Interviewer: What chemical problem does this site pose for a binder?

Designer: The target, a DUF2508 domain-containing protein from Kurthia, presents a mostly helical surface where acidic side chains lie among aromatic and aliphatic ones. A binder has to cover nonpolar surface without stripping water from carboxylates and leaving them unpartnered. All structures and binding effects here are computed predictions, with no experimental measurement behind them.

Interviewer: The binder is a nanobody, numbered sequentially along the chain rather than by an antibody scheme.

The target sequence is: MLEKFKVEDAQKAQWLYDSAEDTLAEIQTFLKAGHYAAAEIATEELHDNINQIRMLSKAKKDHDRLVRLAKSLKDKNIQAEVISCTSTHSI

The starting nanobody is: QVQLVESGGGLVQAGGSLRLSCAASGSNLGIRSLGWYRQAPGKQRELVAAILRSGRTVYADSVKGRFTLSRDNAKNTVYLQMNSLKPEDTAVYYCNVAFTDNYWGQGTQVTVSS

Predicted complex (target, then binder):
């Protein structure tokens, strides 16, 4: 869970995973028993649940990208400072 | 393991009301979907009402408008309020979490006399 999601989201992500598995089983049970209205509502809930999982995963990816960007900008600022100092002494 | 205990059944005259309870230990019902089922002698067990994780509810046509589900997360309990009871509602009532478990408790008997 921690590898796919931010640390603060890990417990929510686990809850969403467990909920999705339960909802999948509910859909199968409702279909076998002929409870099609219940199955339809459960499908909507599964969709919302998976969408939330996808959003948490996207938030992790966006966070990691921002961290890499911030490091890259910091490295460029150090590199740019060195180049600027060097250029000041040259012609 | 989840342990589910049904209670609140009894004998009631037609038109009366009962409130069934499904109390859980070992799992938080507030994060689980729950179904109430009933089985009359010689009949197959049928889904009566379900409350989904979102709090949305589904009812069998035979009980719509008469039965209401609710959840009390502080007590980890789901209730089935049964109003305007009919002799046809006579059955053993069961609750089940996640709908995929083959575990069925003893249930609670509801008897509606005419």
């Amino acid at each position: 869970m921690l590898e796919k999601f931010k640390v603060e989201d890990a417990q929510k992500a686990q809850w969403l995973y467990d909920s999705a598995e339960d909802t999948l089983a509910e859909i199968q049970t409702f279909l076998k028993a002929g409870h099609y209205a219940a199955a339809e509502i459960a499908t909507e809930e599964l969709h919302d649940n998976i969408n939330q999982i996808r959003m948490l995963s996207k938030a992790k990816k966006d966070h990691d990208r921002l961290v890499r960007l911030a490091k890259s900008l910091k490295d460029k600022n150090i590199q740019a400072e060195v180049i600027s100092c060097t250029s000041t002494h040259s012609i | 393991q989840v342990q589910l205990v049904e209670s609140g059944g009894g004998l009631v005259q037609a038109g009366g009301s009962l409130r069934l309870s499904c109390a859980a230990s070992g799992s938080n019902l507030g994060i689980r979907s729950l179904g109430w089922y009933r089985q009359a002698p010689g009949k197959q067990r049928e889904l009566v009402a379900a409350i989904l994780r979102s709090g949305r509810t589904v009812y069998a046509d035979s009980v719509k408008g008469r039965f209401t589900l609710s959840r009390d997360n502080a007590k980890n309990t789901v209730y089935l309020q049964m109003n305007s009871l009919k002799p046809e509602d006579t059955a053993v009532y069961y609750c089940n979490v996640a709908f995929t478990d083959n575990y069925w408790g003893q249930g609670t008997q509801v008897t509606v006399s005419s």

Each trial alters the best design so far, the parent sequence. Is binding lower or higher after I31L+L52K?

Designer: Lower, by prediction. The substitutions shift a branch point in CDR1 and put a charge in place of a CDR2 leucine. Neither the parent sequence nor the variant can be placed reliably on the target, so contacts cannot explain the result.

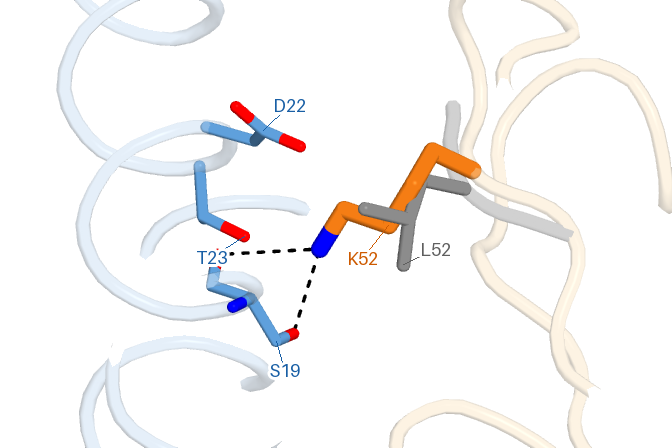
Binder L52K near target S19, D22 and T23, with the old binder laid onto the new pose, the old side chain gray, the new orange and target residues blue. Here and below, any dashes link polar atoms that lie close in one sampled model; a bond that most other predictions lack is treated as absent in the text.

Interviewer: Does S33R+S54N do anything to binding at all?

Designer: Yes, it is predicted to weaken it. Small serines in CDR1 and CDR2 become larger polar residues, and the binding geometry stays uncertain. Adding positive charge is apparently no guarantee of improvement against an acidic surface.

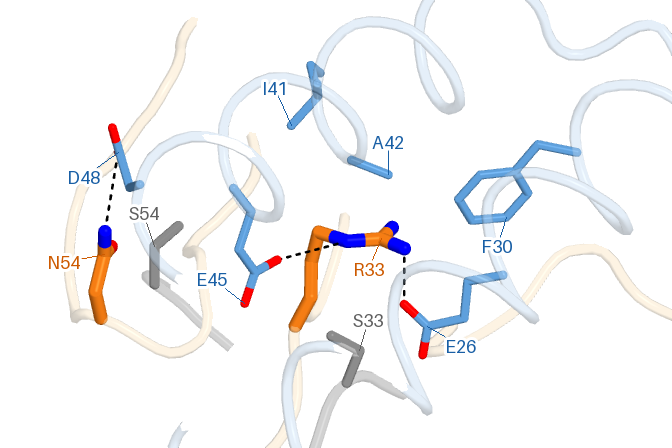
Binder S33R+S54N with target E26, F30, I41, A42, E45 and D48.

Interviewer: True or false: S33T+R53S would outperform the parent sequence.

Designer: False, it is expected to underperform. Threonine adds a methyl branch in CDR1, while serine removes a long cationic side chain from CDR2. Without a trustworthy placement, I cannot tie either to a contact.

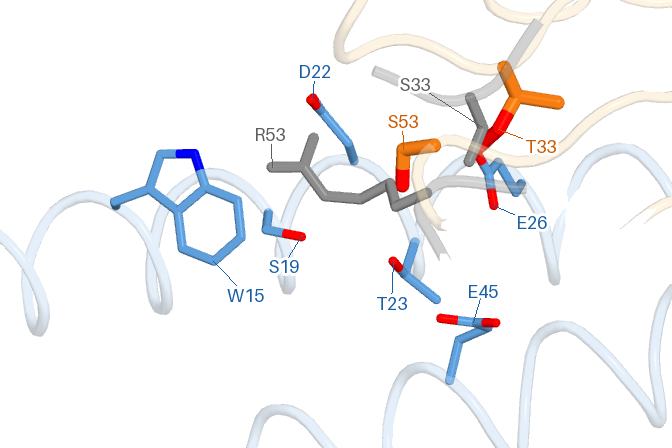
Binder S33T+R53S with target W15, S19, D22, T23, E26 and E45.

Interviewer: Which better describes I31L+R53T, a stronger binder than the parent sequence or a weaker one?

Designer: A weaker one, as modelled. Leucine keeps binder position 31 hydrophobic, and threonine makes 53 short and neutral. The complex remains unresolved, and so does the cause.

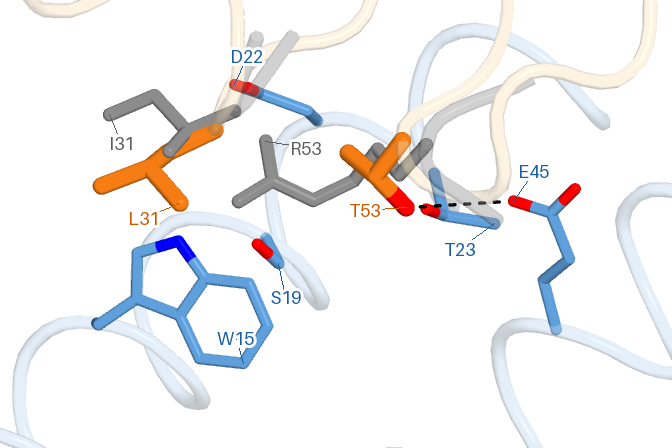
Binder I31L+R53T with target W15, S19, D22, T23 and E45.

Interviewer: Would ordering S33N+R56N give me a better binder than I have now?

Designer: No, a worse one is predicted. Both positions become neutral amides, costing CDR2 a positive charge. There are still no dependable contacts to interpret, and the starting design remains the parent sequence.

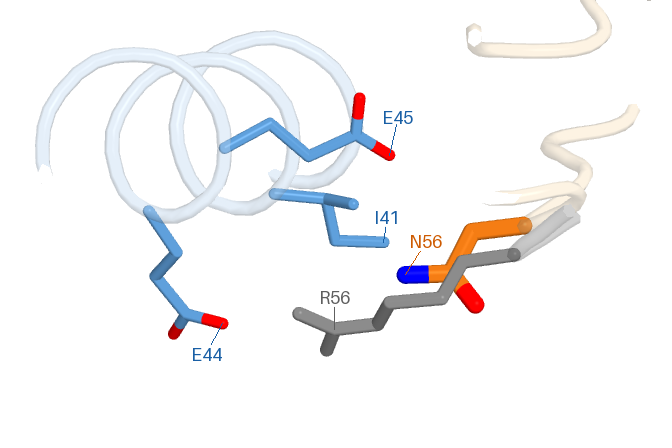
Binder R56N with target I41, E44 and E45.

Interviewer: If the parent sequence acquires L52F+V58A, which way does binding move?

Designer: Upward, the prediction says, and both substitutions carry forward. The nanobody now settles into a credible position. In CDR2, F52 lies against target F30, I41, A42 and E45, while A58 nestles against target A38 and I41. I infer that a broad ring and a compact methyl group suit this largely nonpolar patch, though their contributions cannot be separated.

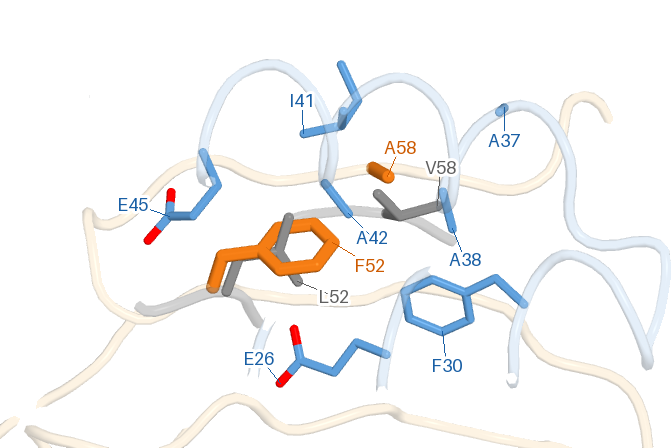
Binder L52F+V58A with target F30, A38, I41, A42 and E45.

Interviewer: Is binding lower or higher after R32Y+R53P?

Designer: Higher, as computed, so both join the parent sequence. Binder position 32 has no consistent contact before or after. Binder R53 rests against target S19, hydrogen-bonds to target T23 and forms salt bridges with target D22 and E26. Proline trades all that for packing against target W15. Exposed salt bridges can yield little once desolvation is paid for, and proline may stiffen CDR2, but the tyrosine could also help indirectly.

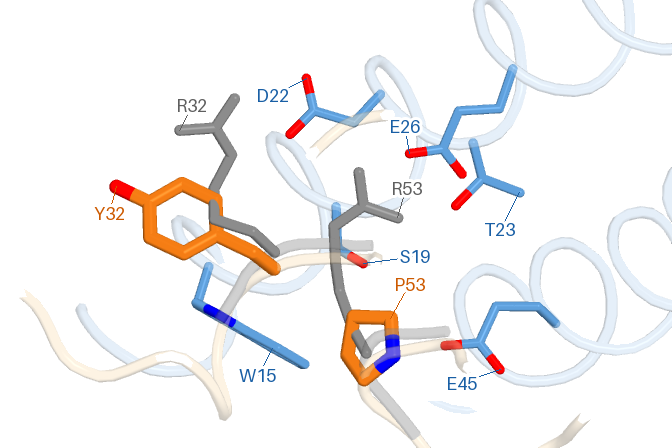
Binder R32Y+R53P with target W15, S19, D22, T23 and E26.

Interviewer: Does R56H+A58L do anything to binding?

Designer: Yes, it greatly weakens predicted binding. Binder R56 runs along target I41, E44 and E45 and forms salt bridges with target E44, E45 and D48. Histidine is shorter and mostly neutral, while leucine may crowd the spot where binder A58 meets target A38 and I41. Either could explain why the variant has no reliable placement.

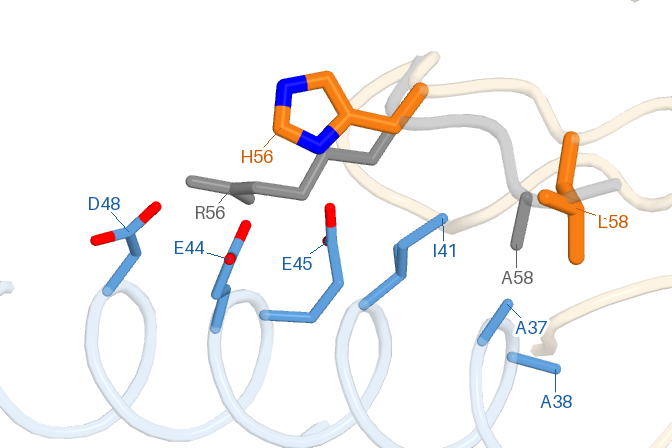
Binder R56H+A58L with target A37, A38, I41, E44, E45 and D48.

Interviewer: True or false: S54T+R56K would outperform the parent sequence.

Designer: False, it is predicted to fall far short, and its position becomes uncertain. Binder S54 hydrogen-bonds to target E45, including through backbone, and threonine's extra methyl may disturb that fit. Lysine keeps the charge at 56 but lacks arginine's broad guanidinium group for spanning carboxylates. Even conservative substitutions can be costly together.

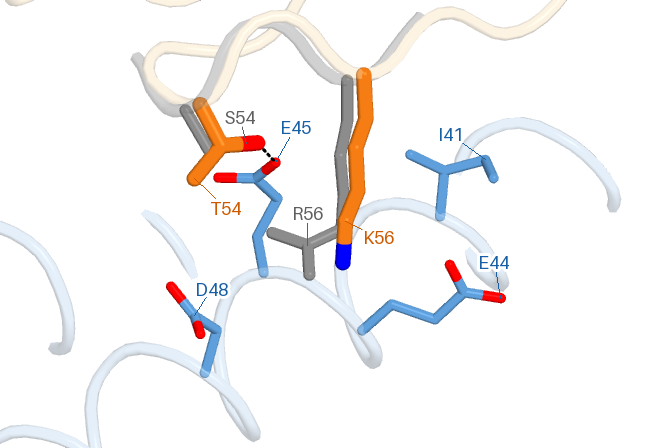
Binder S54T+R56K with target I41, E44, E45 and D48.

Interviewer: Is P53T+S54R a stronger binder than the parent sequence, or a weaker one?

Designer: A far weaker one in the prediction, with no well-defined complex. It replaces both the proline against target W15 and the serine bonded to target E45. Arginine complements glutamate in charge, but may be too long here, and losing proline may loosen the loop.

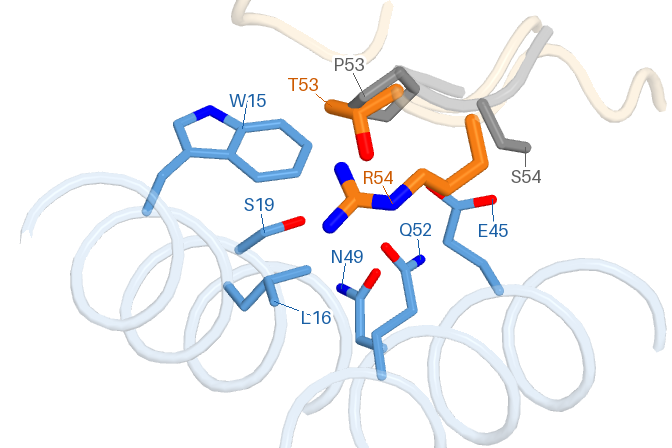
Binder P53T+S54R, with the variant laid onto the earlier design's pose, near target W15, S19, E45 and N49.

Interviewer: Would ordering R56A+Y59R give me a better binder?

Designer: No, expect a much worse one. Alanine cannot make binder R56's salt bridges to target E44, E45 and D48. The new arginine replaces a tyrosine that only grazes target A37. Net charge is preserved, yet the variant finds no convincing position, suggesting that where the charge sits matters.

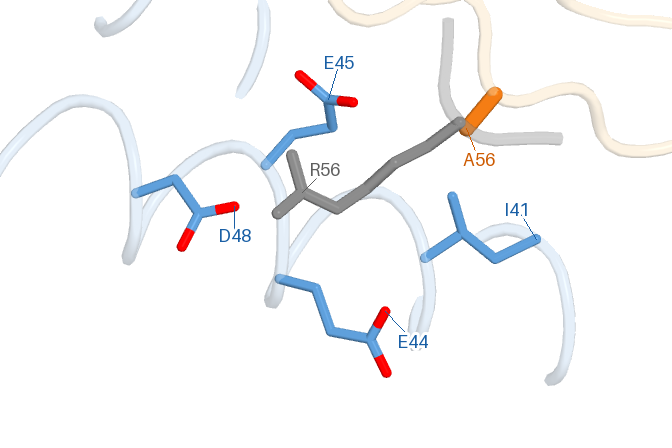
Binder R56A with target I41, E44, E45 and D48.

Interviewer: Suppose the parent sequence acquires P53R+A58V. Which way does binding move?

Designer: Downward, by prediction. Both are reversions to starting residues. Binder R53 gives up target W15 and regains target S19, T23 and the salt bridges to D22 and E26. Binder V58 reaches target A37 as well as A38 and I41, while binder R56 loses its packing against target E45. The pair may shift CDR2 into a less favorable fit, so extra contacts need not mean improvement.

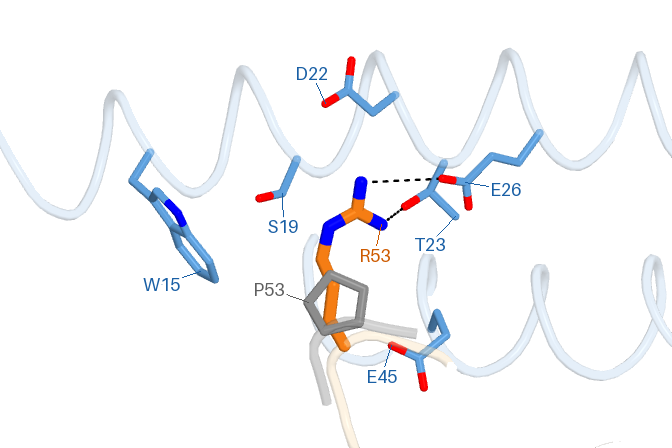
Binder P53R with target W15, S19, D22, T23, E26 and E45.

Interviewer: Is binding lower or higher after T57V+F99M?

Designer: Higher in the model, and both substitutions are kept. Binder position 57 only brushes target I41 either way. In CDR3, F99 lies against target E26 and F30, whereas M99 just reaches target D22.

Elsewhere, binder F52 loses target F30 and binder P53 loses target W15, but CDR1 engages. Its I31 gains a backbone hydrogen bond to target S19, its S33 gains one to target D22, and its Y32 settles against that same aspartate. I infer a small repositioning that favors CDR1, without knowing which substitution drives it.

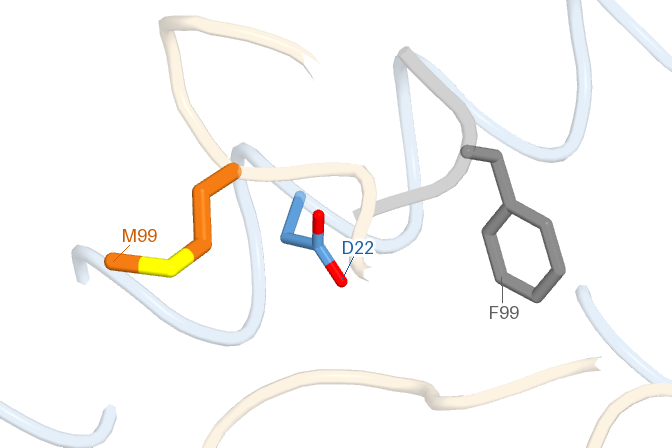
Binder F99M near target D22, with the old binder laid onto the new pose.

Interviewer: Does S33A+R56Y do anything to binding at all?

Designer: Yes, computed binding weakens sharply, and the placement is no longer dependable. Alanine removes the binder S33 hydroxyl, a hydrogen-bonding partner for target D22. Tyrosine offers bulk at 56 but no charge for target E44, E45 and D48. Both loops plausibly lose a polar anchor.

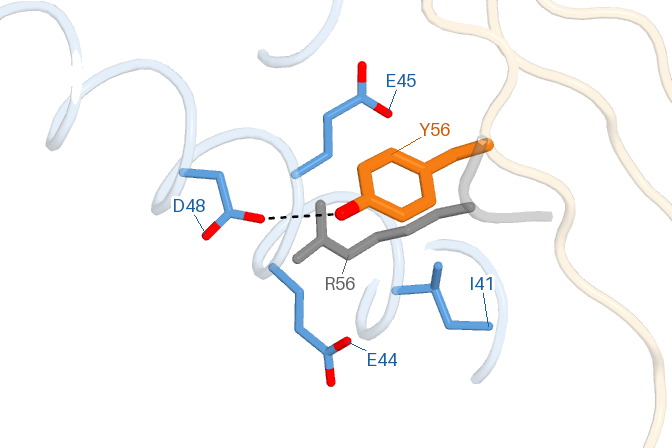
Binder R56Y with target I41, E44, E45 and D48.

Interviewer: True or false: Y59F+T100S would outperform the parent sequence.

Designer: False, it is predicted to do far worse. Neither original residue contacts the target consistently. Afterward, binder F59 skims target A38 and binder S100 remains unengaged. Binder I31 loses its backbone hydrogen bond to target S19, and target H35 exchanges binder L47 for A60 as a partner. The local contacts do not explain so large a drop, so the effect may be indirect.

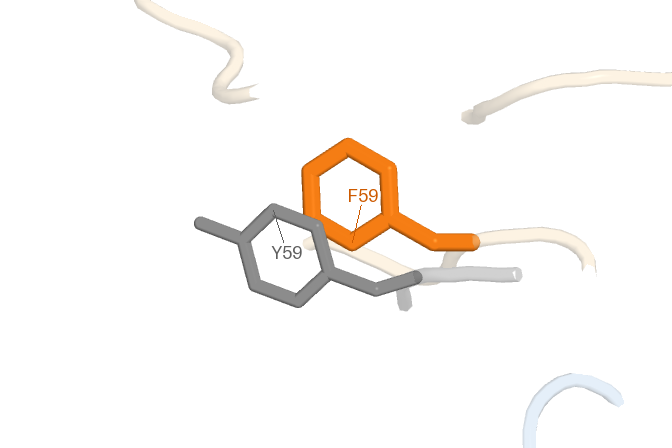
Binder Y59F, with no target residue close enough to be drawn.

Interviewer: Which describes S33R+S54Y, a stronger binder or a weaker one?

Designer: A much weaker one, as modelled, with no settled geometry. Binder S33 and S54 hydrogen-bond to target D22 and E45, respectively. Serine lets a loop approach a carboxylate closely, and these bulky replacements probably obstruct that approach.

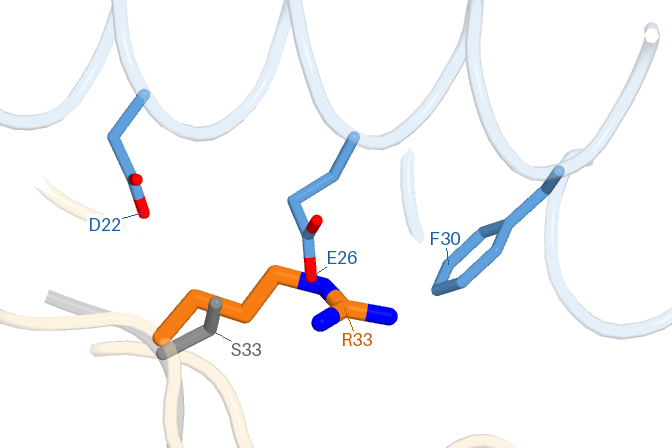
Binder S33R, with the variant laid onto the earlier design's pose, near target D22, E26 and F30.

Interviewer: Would ordering Y32V+A50S give me a better binder than I have now?

Designer: No, the prediction is a worse one. Binder Y32 leans against target D22, which valine scarcely reaches. Binder position 50 trades a glancing contact with target F30 for a hydrogen bond to target E26, which binder F52 now meets too. Those gains may not repay the lost aromatic packing or the cost of desolvating polar groups.

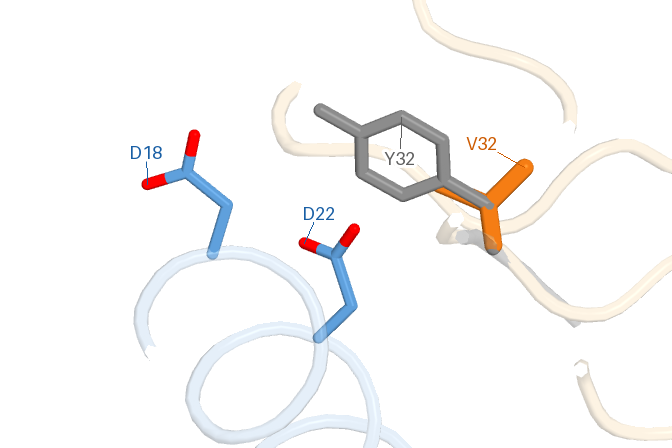
Binder Y32V with target D18 and D22.

Interviewer: Which design comes out best overall?

Designer: The one carrying R32Y+L52F+R53P+T57V+V58A+F99M. It is predicted to bind far better than the start, though confidence in its interface is only moderate.

Its sequence is: QVQLVESGGGLVQAGGSLRLSCAASGSNLGIYSLGWYRQAPGKQRELVAAIFPSGRVAYADSVKGRFTLSRDNAKNTVYLQMNSLKPEDTAVYYCNVAMTDNYWGQGTQVTVSS

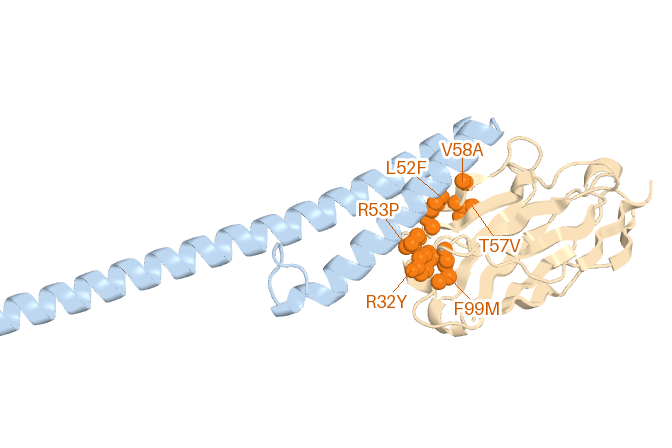
The whole final complex, with the target pale blue, the binder pale orange and side chains that differ from the start as orange spheres.

Interviewer: What does this target want from a binder?

Designer: The predictions favor a CDR2 that combines nonpolar fit with precisely placed polar groups. That means an aromatic F52 against target I41, A42 and E45, a small A58 against target A38 and I41, a compact S54 bonding to target E45, and R56 spanning target E44, E45 and D48.

In CDR1, they favor a hydrophobic I31 against target W15 with a backbone bond to target S19, plus an aromatic Y32 and a small, hydrogen-bonding S33 at target D22. Framework L47 covers target F30 and H35. Binder P53, V57 and M99 belong to favored pairs despite little direct contact in the final complex.

They disfavor replacing binder R56, even with lysine, replacing S33 or S54, or making Y59F+T100S, although all that evidence comes from paired substitutions. Nor do they reward adding arginines simply because the target is acidic. They favor charge where it reaches a carboxylate cluster, and small side chains where the loops come close to the helices.